Mutational analysis of a minibinder against an ABC transporter ATP-binding protein

The target was a branched-chain amino acid ABC transporter ATP-binding protein from Actinomycetota.

Target sequence: MITVSGLSSGYGAVPVVRSVDLAVRTGEVFAVVGGNGAGKTTLLSTISGLLRPTSGSVRFAGTDITGWSPERIVAHGLVHIPEGRRLFTGLTVAEHLRLGLWNVPNRRRVERERTERVVDLFPVLGERMDAYAEVLSGGEQQMLAIGQALMREPRALLLDEPSIGLAPVIVKRVFAVVDRLREQGLTVILVEQRVGQALALADRGLVMRHGGVEASGDAAGLAADPALRVAYLGAAASGGQRNEERHER

Starting minibinder sequence: MSDDDDDDDEKEKLIKEQIELFIEIVEMLERGMKRRLKENPEDAEEIIEEYRKNMLEVMKKMLDFLKDNLR

In silico complex, binder last:
């Protein structure tokens, strides 16, 4: 579905993404993890056309989209939900879902059916259809941002830190929706700092550091890697060589 | 022949529906701004600035759409 080959980008003379390779299969959740400043957001912005690559290429659904405008990329079904949700505080939930039909053919014919599908995934949006976005919790706003994107019936979603600032129970609800979208055949790239939770959700992933790929592969294999567990999953990880070190002193 | 005629009809319909949606969005933004000013007059400067920013964003999206869909 998405293939990134030797992709580099940055801001002016400042390189940020440094020759990244990745391949995302149709219908999988692919995690991009790493600390702040690893280049995760810049990678998504480059894939989605918000930032022009300095080298390398991006293919989406068999088409070379390298250097395309964001609008053209969205029209081909690759939708980017940036960090910060970008909702209009003065508009209702219903109005945001209608906004999702921007540049969608036959929008009047499909609005009712697509709204019903979004509400099936996010019942709280149905309950709050006439509520203004400004009165929604951060988790509810995140669900609305995803629901708005889903009105377009995308082929793939790029999610930039959807769990940021959310309580753990709300994070689980957002990730449960991403899992349901995968079951429906949607392809997802998920950028997260919460390495353990992201890898538990994902099928495959990569770890970014200093703009490059530190590791990649099956999410279960990455989660089980002792070096990655020490570096990113914390000292509280159960079992393994850390217990032997304690016995040794 | 039918493919050319279908494409022109579909593109014309898309443009018409997009113009209608753009008008709806402008009206939504105005209603939202007026409601917020009435309910929170102490925040008027912030509310107006958000409205201007949102309106400029929507106008830019409409111009980009037109550039992509007009000759």
């Amino acid at each position: 579905m998405i293939t990134v080959s030797g992709l580099s980008s940055g801001y002016g003379a400042v390189p940020v993404v440094r020759s990244v390779d990745l391949a995302v299969r149709t219908g999988e959740v692919f995690a991009v993890v790493g600390g702040n400043g690893a280049g995760k957001t810049t990678l998504l912005s480059t894939i989605s056309g918000l930032l022009r690559p300095t080298s390398g290429s991006v293919r989406f659904a068999g088409t070379d989209i390298t250097g395309w405008s964001p609008e053209r990329i969205v029209a081909h079904g690759l939708v980017h939900i940036p960090e910060g949700r970008r909702l209009f505080t003065g508009l209702t939930v219903a109005e945001h879902l209608r906004l999702g039909l921007w540049n969608v053919p036959n929008r009047r014919r499909v609005e009712r059916e697509r709204t019903e599908r979004v509400v099936d995934l996010f019942p709280v949006l149905g309950e709050r259809m006439d509520a203004y976005a400004e009165v929604l919790s951060g988790g509810e706003q995140q669900m609305l941002a995803i629901g708005q994107a889903l009105m377009r019936e995308p082929r793939a979603l790029l999610l930039d830190e959807p769990s940021i600032g959310l309580a753990p129970v709300i994070v689980k609800r957002v990730f449960a929706v991403v899992d349901r979208l995968r079951e429906q055949g949607l392809t997802v790239i998920l950028v997260e700092q919460r390495v353990g939770q992201a890898l538990a959700l994902a099928d495959r992933g990569l770890v970014m550091r200093h703009g490059g790929v530190e590791a990649s592969g099956d999410a279960a294999g990455l989660a089980a890697d002792p070096a990655l567990r020490v570096a990113y999953l914390g000292a509280a990880a159960s079992g393994g060589q850390r217990n032997e070190e304690r016995h040794e002193r | 022949m039918s493919d050319d005629d279908d494409d022109d009809d579909e593109k014309e319909k898309l443009i018409k529906e997009q113009i209608e949606l753009f008008i709806e969005i402008v009206e939504m933004l105005e209603r939202g701004m007026k409601r917020r000013l009435k309910e929170n007059p102490e925040d008027a400067e912030e509310i107006i600035e958000e409205y201007r920013k949102n309106m400029l964003e929507v106008m830019k999206k409409m111009l980009d759409f037109l550039k992509d869909n007009l000759r």

Every structure described here, and every gain, loss or lack of change, was estimated by computation rather than measured.

The first round tested E24I in the binder's first helix, where Glu24 formed salt bridges with target Arg98, Arg107 and Arg108. The variant ranked lower than the starting design and was dropped. Isoleucine only grazed Arg98 and Arg107, and the loss of a negative charge beside these arginines probably accounted for the decline.

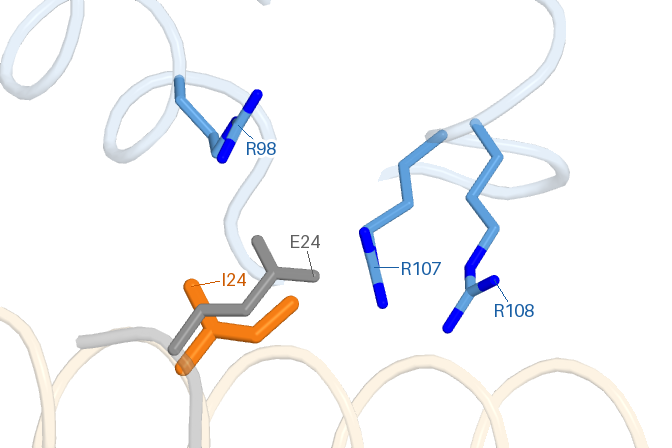
E24I, with the old side chain in gray, the new one in orange, and target Arg98, Arg107 and Arg108 in blue. Only one of the repeated predictions is pictured each time, with dashes for its possible hydrogen bonds; the discussion ignores those that don't recur across predictions.

L14F enlarged a first-helix leucine that rested against target Asn103. The mutation was predicted to be tolerated, without benefit, and was not kept. Phenylalanine also reached Val104 and Pro105 in the same target loop, but the wider contact apparently added little.

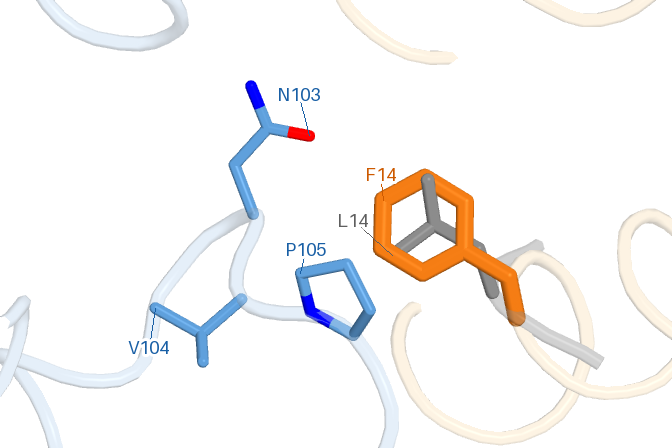
L14F beside target Asn103, Val104 and Pro105.

In the binder's second helix, D64N neutralized an aspartate lying near the similarly charged target Glu71. Predicted affinity was essentially unchanged, so Asp64 stayed. Asparagine lay against Glu71 and hydrogen-bonded to it, which suggests that any repulsion it relieved had been minor.

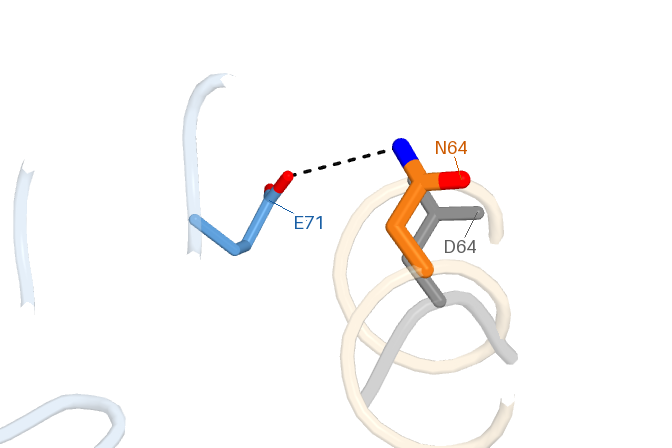
D64N next to target Glu71.

N54K replaced a second-helix asparagine that contacted target Phe88. This design ranked far below the start and was discarded. Lysine still touched Phe88, so the contacts did not explain the loss, although a long, positive side chain may be poorly suited to this arginine-rich face.

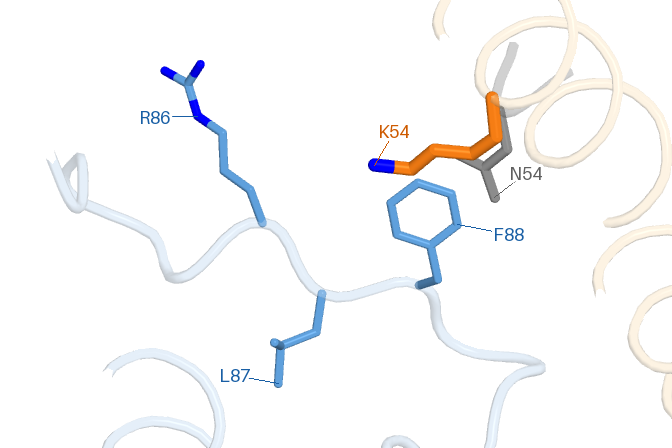
N54K with target Arg86, Leu87 and Phe88.

G32I placed a branched side chain in the first helix, where glycine had only brushed target Gly90. It was predicted to be severely damaging and was rejected. The binder could no longer be placed reliably on the target, perhaps because isoleucine was too bulky for the space beside this loop.

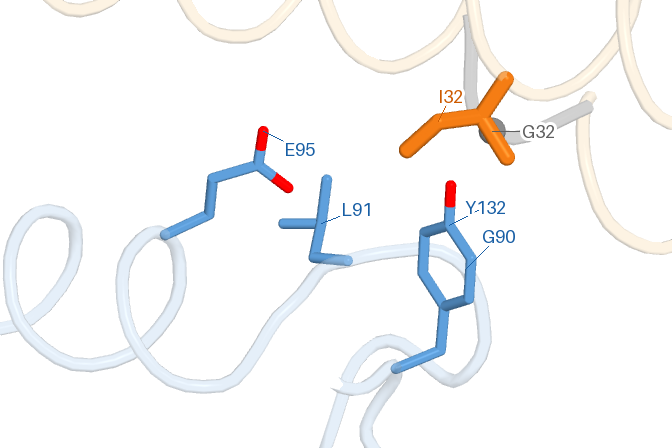
G32I among target Gly90, Leu91, Glu95 and Tyr132.

G32A added just a methyl group to the same glycine opposite target Gly90. Predicted affinity rose, and this became the best design so far. Alanine settled against Gly90, and binder Glu39 no longer sat near the like charge of target Glu134. The methyl group plausibly filled a gap too small for isoleucine, and alanine also favors a helix more than glycine does.

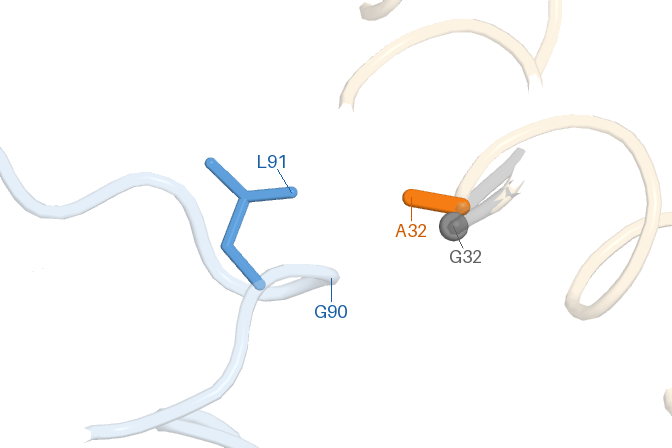
G32A facing target Gly90 and Leu91.

With Ala32 in place, I25N changed a first-helix isoleucine that lay against target Leu99 and Trp102. Predicted affinity fell steeply, and Ile25 was retained. No dependable bound arrangement emerged. A polar amide is costly to bury without hydrogen-bond partners and was probably a poor match for this hydrophobic patch.

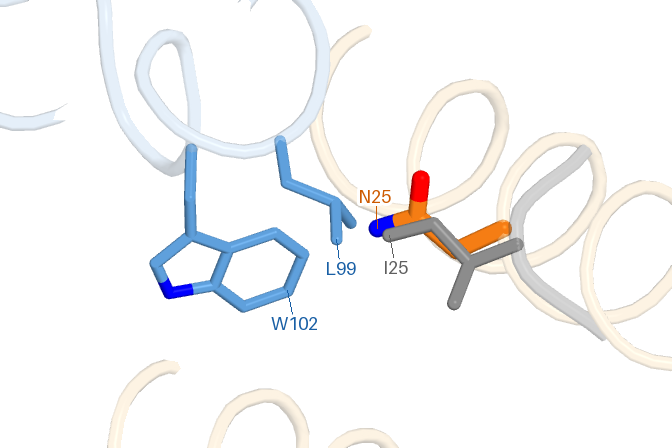
I25N with target Leu99 and Trp102.

E24Y put an aromatic ring in place of the glutamate that bridged target Arg98, Arg107 and Arg108. The variant ranked far lower than the best design so far and was set aside. Its placement was too uncertain to assign contacts, but together with E24I it suggested that the arginine cluster needs an acidic partner.

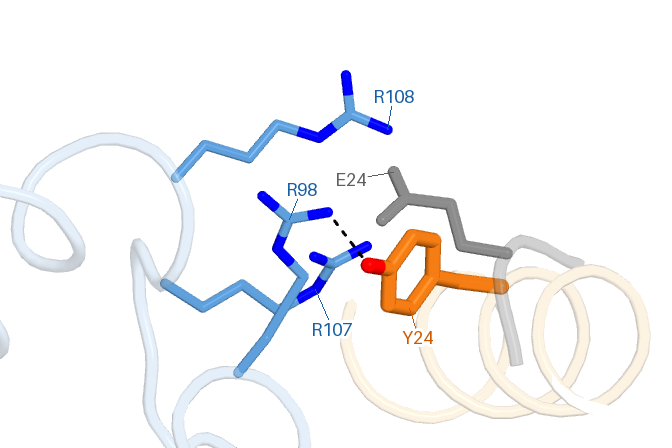
E24Y near target Arg98, Arg107 and Arg108.

Q18N shortened a first-helix glutamine that touched target Trp102 and hydrogen-bonded to the backbone of Asn103. The mutation was predicted to be advantageous and joined G32A in the best design so far. Asparagine made the same contacts, leaving the gain without a clear explanation. The shorter amide may have held them with less loss of flexibility.

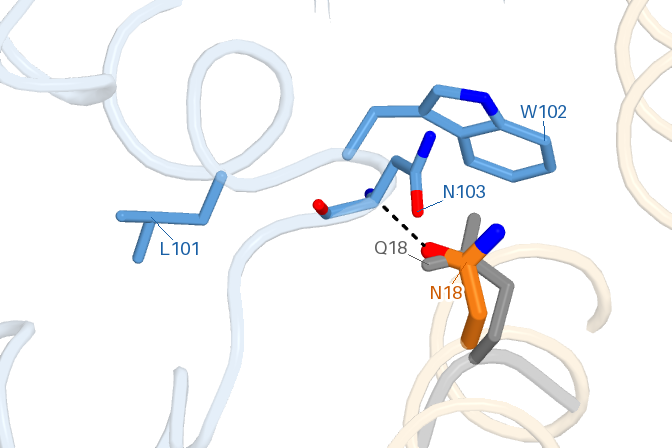
Q18N beside target Leu101, Trp102 and Asn103.

D68K reversed a charge near the end of the binder's second helix, where Asp68 now hydrogen-bonded to target Ser69. Predicted affinity fell, and the aspartate was kept. Lys68 formed a salt bridge with target Glu71, but binder Lys61 lost its own bridge to that residue and binder Asp64 came close to it. The new pair thus seemed to displace an existing one while adding repulsion.

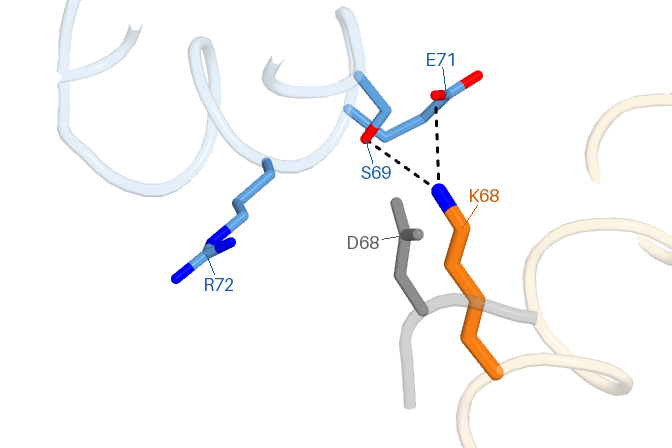
D68K with target Ser69, Glu71 and Arg72.

The next round, S2D, altered a serine in the binder's N-terminal loop that had no lasting contact with the target. The ranking hardly moved, and the mutation was not carried forward. Aspartate found no stable partner either, presumably because it lay too far from the interface.

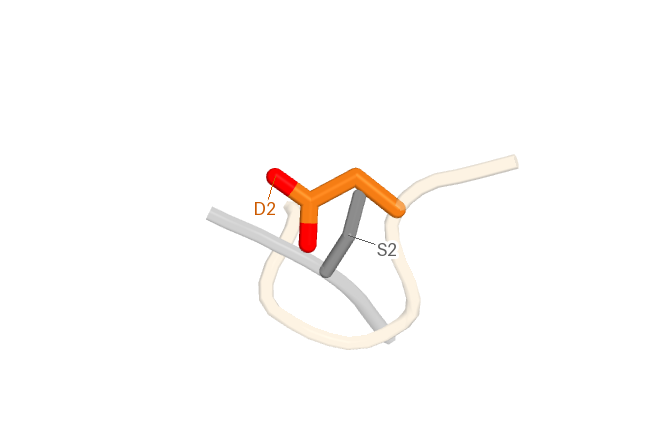
S2D, with no target residue near enough to be drawn.

L21E introduced an acid at a first-helix leucine nestled against target Arg98, Trp102 and Arg107. The design ranked much lower and was abandoned. Glutamate formed a salt bridge with Arg107 and hydrogen bonds to Trp102 and the Asn103 backbone, and binder Asn18 and Val58 gained contacts. However, binder Lys13 and Glu17 lost their hydrogen bonds to target Asn106, and binder Leu14 left Asn103. Burying a charge and disturbing the hold on this loop probably outweighed the new interactions.

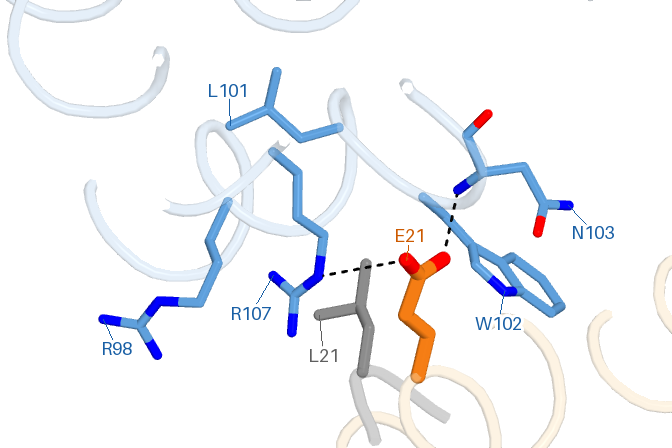
L21E among target Arg98, Leu101, Trp102, Asn103 and Arg107.

N18Y replaced the recently adopted asparagine, which contacted target Trp102 and the backbone of Asn103. Predicted affinity fell sharply, so Asn18 remained. The modelled complex was too uncertain to interpret, but a site that accepted either amide may have lacked room for a ring.

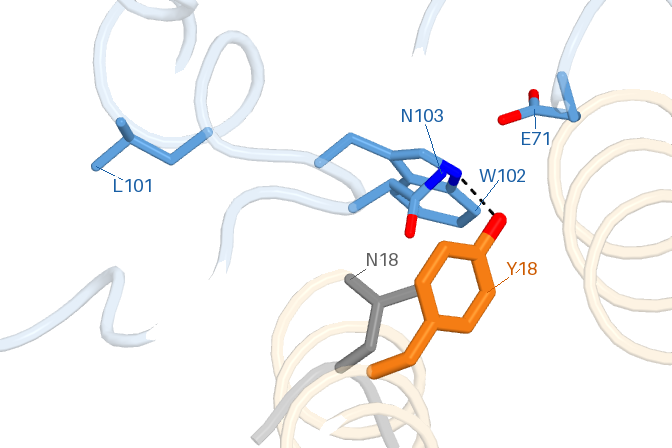
N18Y with target Glu71, Leu101, Trp102 and Asn103.

D68E lengthened the second-helix acid that hydrogen-bonded to target Ser69. It ranked about level with the best design so far and was not adopted. Glutamate kept that bond and added packing and a salt bridge with target Arg72, while binder Leu14 reached target Pro105. Competition from water may have limited the value of the new charge pair.

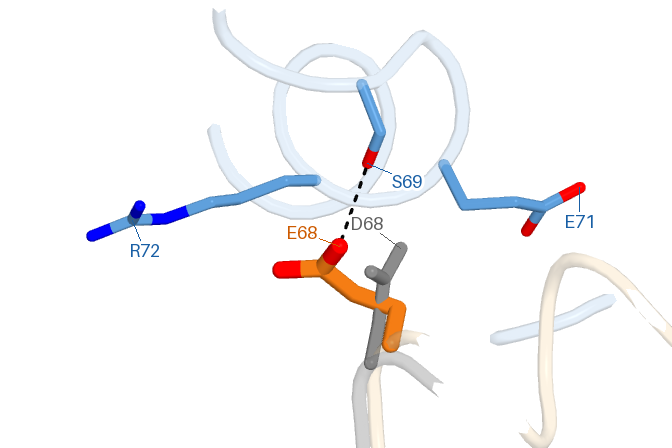
D68E near target Ser69, Glu71 and Arg72.

N54D exchanged the second-helix amide against target Phe88 for an acid of similar size. The change was predicted to be tolerated, but with no gain Asn54 stayed. Aspartate preserved the Phe88 contact, and binder Val58 also met the ring. The earlier penalty for lysine therefore probably reflected its length or positive sign rather than charge as such.

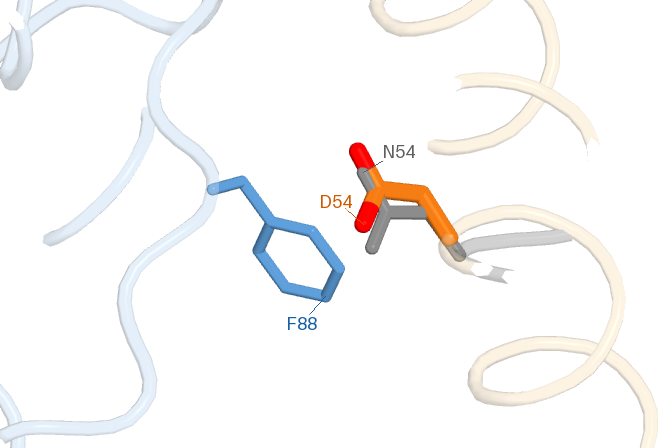
N54D next to target Phe88.

E17M removed a first-helix glutamate that hydrogen-bonded to the backbone of target Asn106 and Arg107, and to Arg107 through its own backbone. It was predicted to be highly damaging and was rejected. Methionine merely leaned on Asn106, binder Lys13 lost its bond to that residue, and binder Met28 parted from target Leu91. The carboxylate likely anchored this part of the target in a way that a nonpolar chain could not.

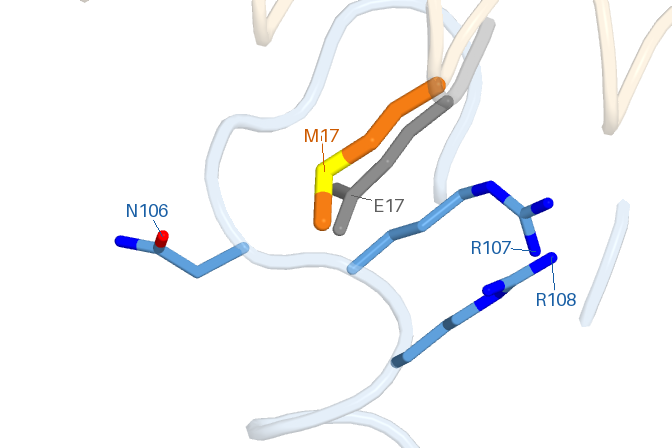
E17M beside target Asn106, Arg107 and Arg108.

L14M substituted a more flexible chain for the first-helix leucine resting on target Asn103. The variant ranked lower, and Leu14 was retained. Methionine touched target Pro105 instead. Since the tolerated phenylalanine had reached Pro105 while keeping Asn103, the loss of the Asn103 contact may have been responsible.

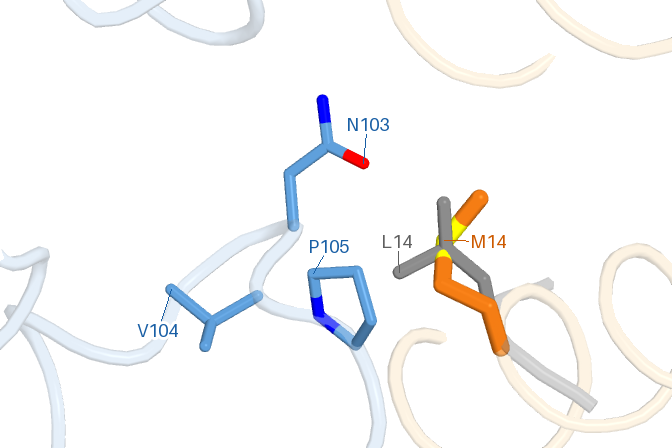
L14M with target Asn103, Val104 and Pro105.

The best design overall was Q18N+G32A. It ranked far higher than the starting design, and its interface was predicted with confidence.

Final sequence: MSDDDDDDDEKEKLIKENIELFIEIVEMLERAMKRRLKENPEDAEEIIEEYRKNMLEVMKKMLDFLKDNLR

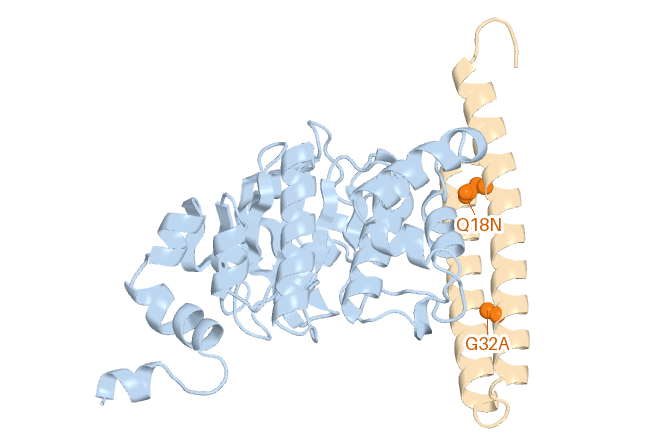
The whole final complex, with the target in pale blue, the binder in pale orange and the Q18N+G32A side chains as orange spheres.

For this target, the predictions favor a hydrophobic core built around target Trp102, Leu99, Leu91 and Phe88. Binder Leu21, Phe22, Ile25, Met28, Leu29 and Met62 covered this surface, and the two that were tested, positions 21 and 25, appeared to need nonpolar side chains. Beside the core, the predictions favor glutamate at binder position 24, facing the target's arginines, and at position 17, holding the backbone of target Asn106 and Arg107. They also favor compact residues where the fit seems close: asparagine at binder position 18 against target Trp102 and Asn103, alanine at 32 against target Gly90, and asparagine or aspartate at 54 against target Phe88. Leucine or phenylalanine suited binder position 14, and either acid suited position 68.

The predictions argue against bulk at binder positions 18 and 32, polar groups at 21 and 25, removal of the acids at 17 and 24, methionine at 14, and lysine at 54 or 68. Extra contacts at the rim brought no clear predicted benefit, and the favored changes were small adjustments of size where binder and target already met.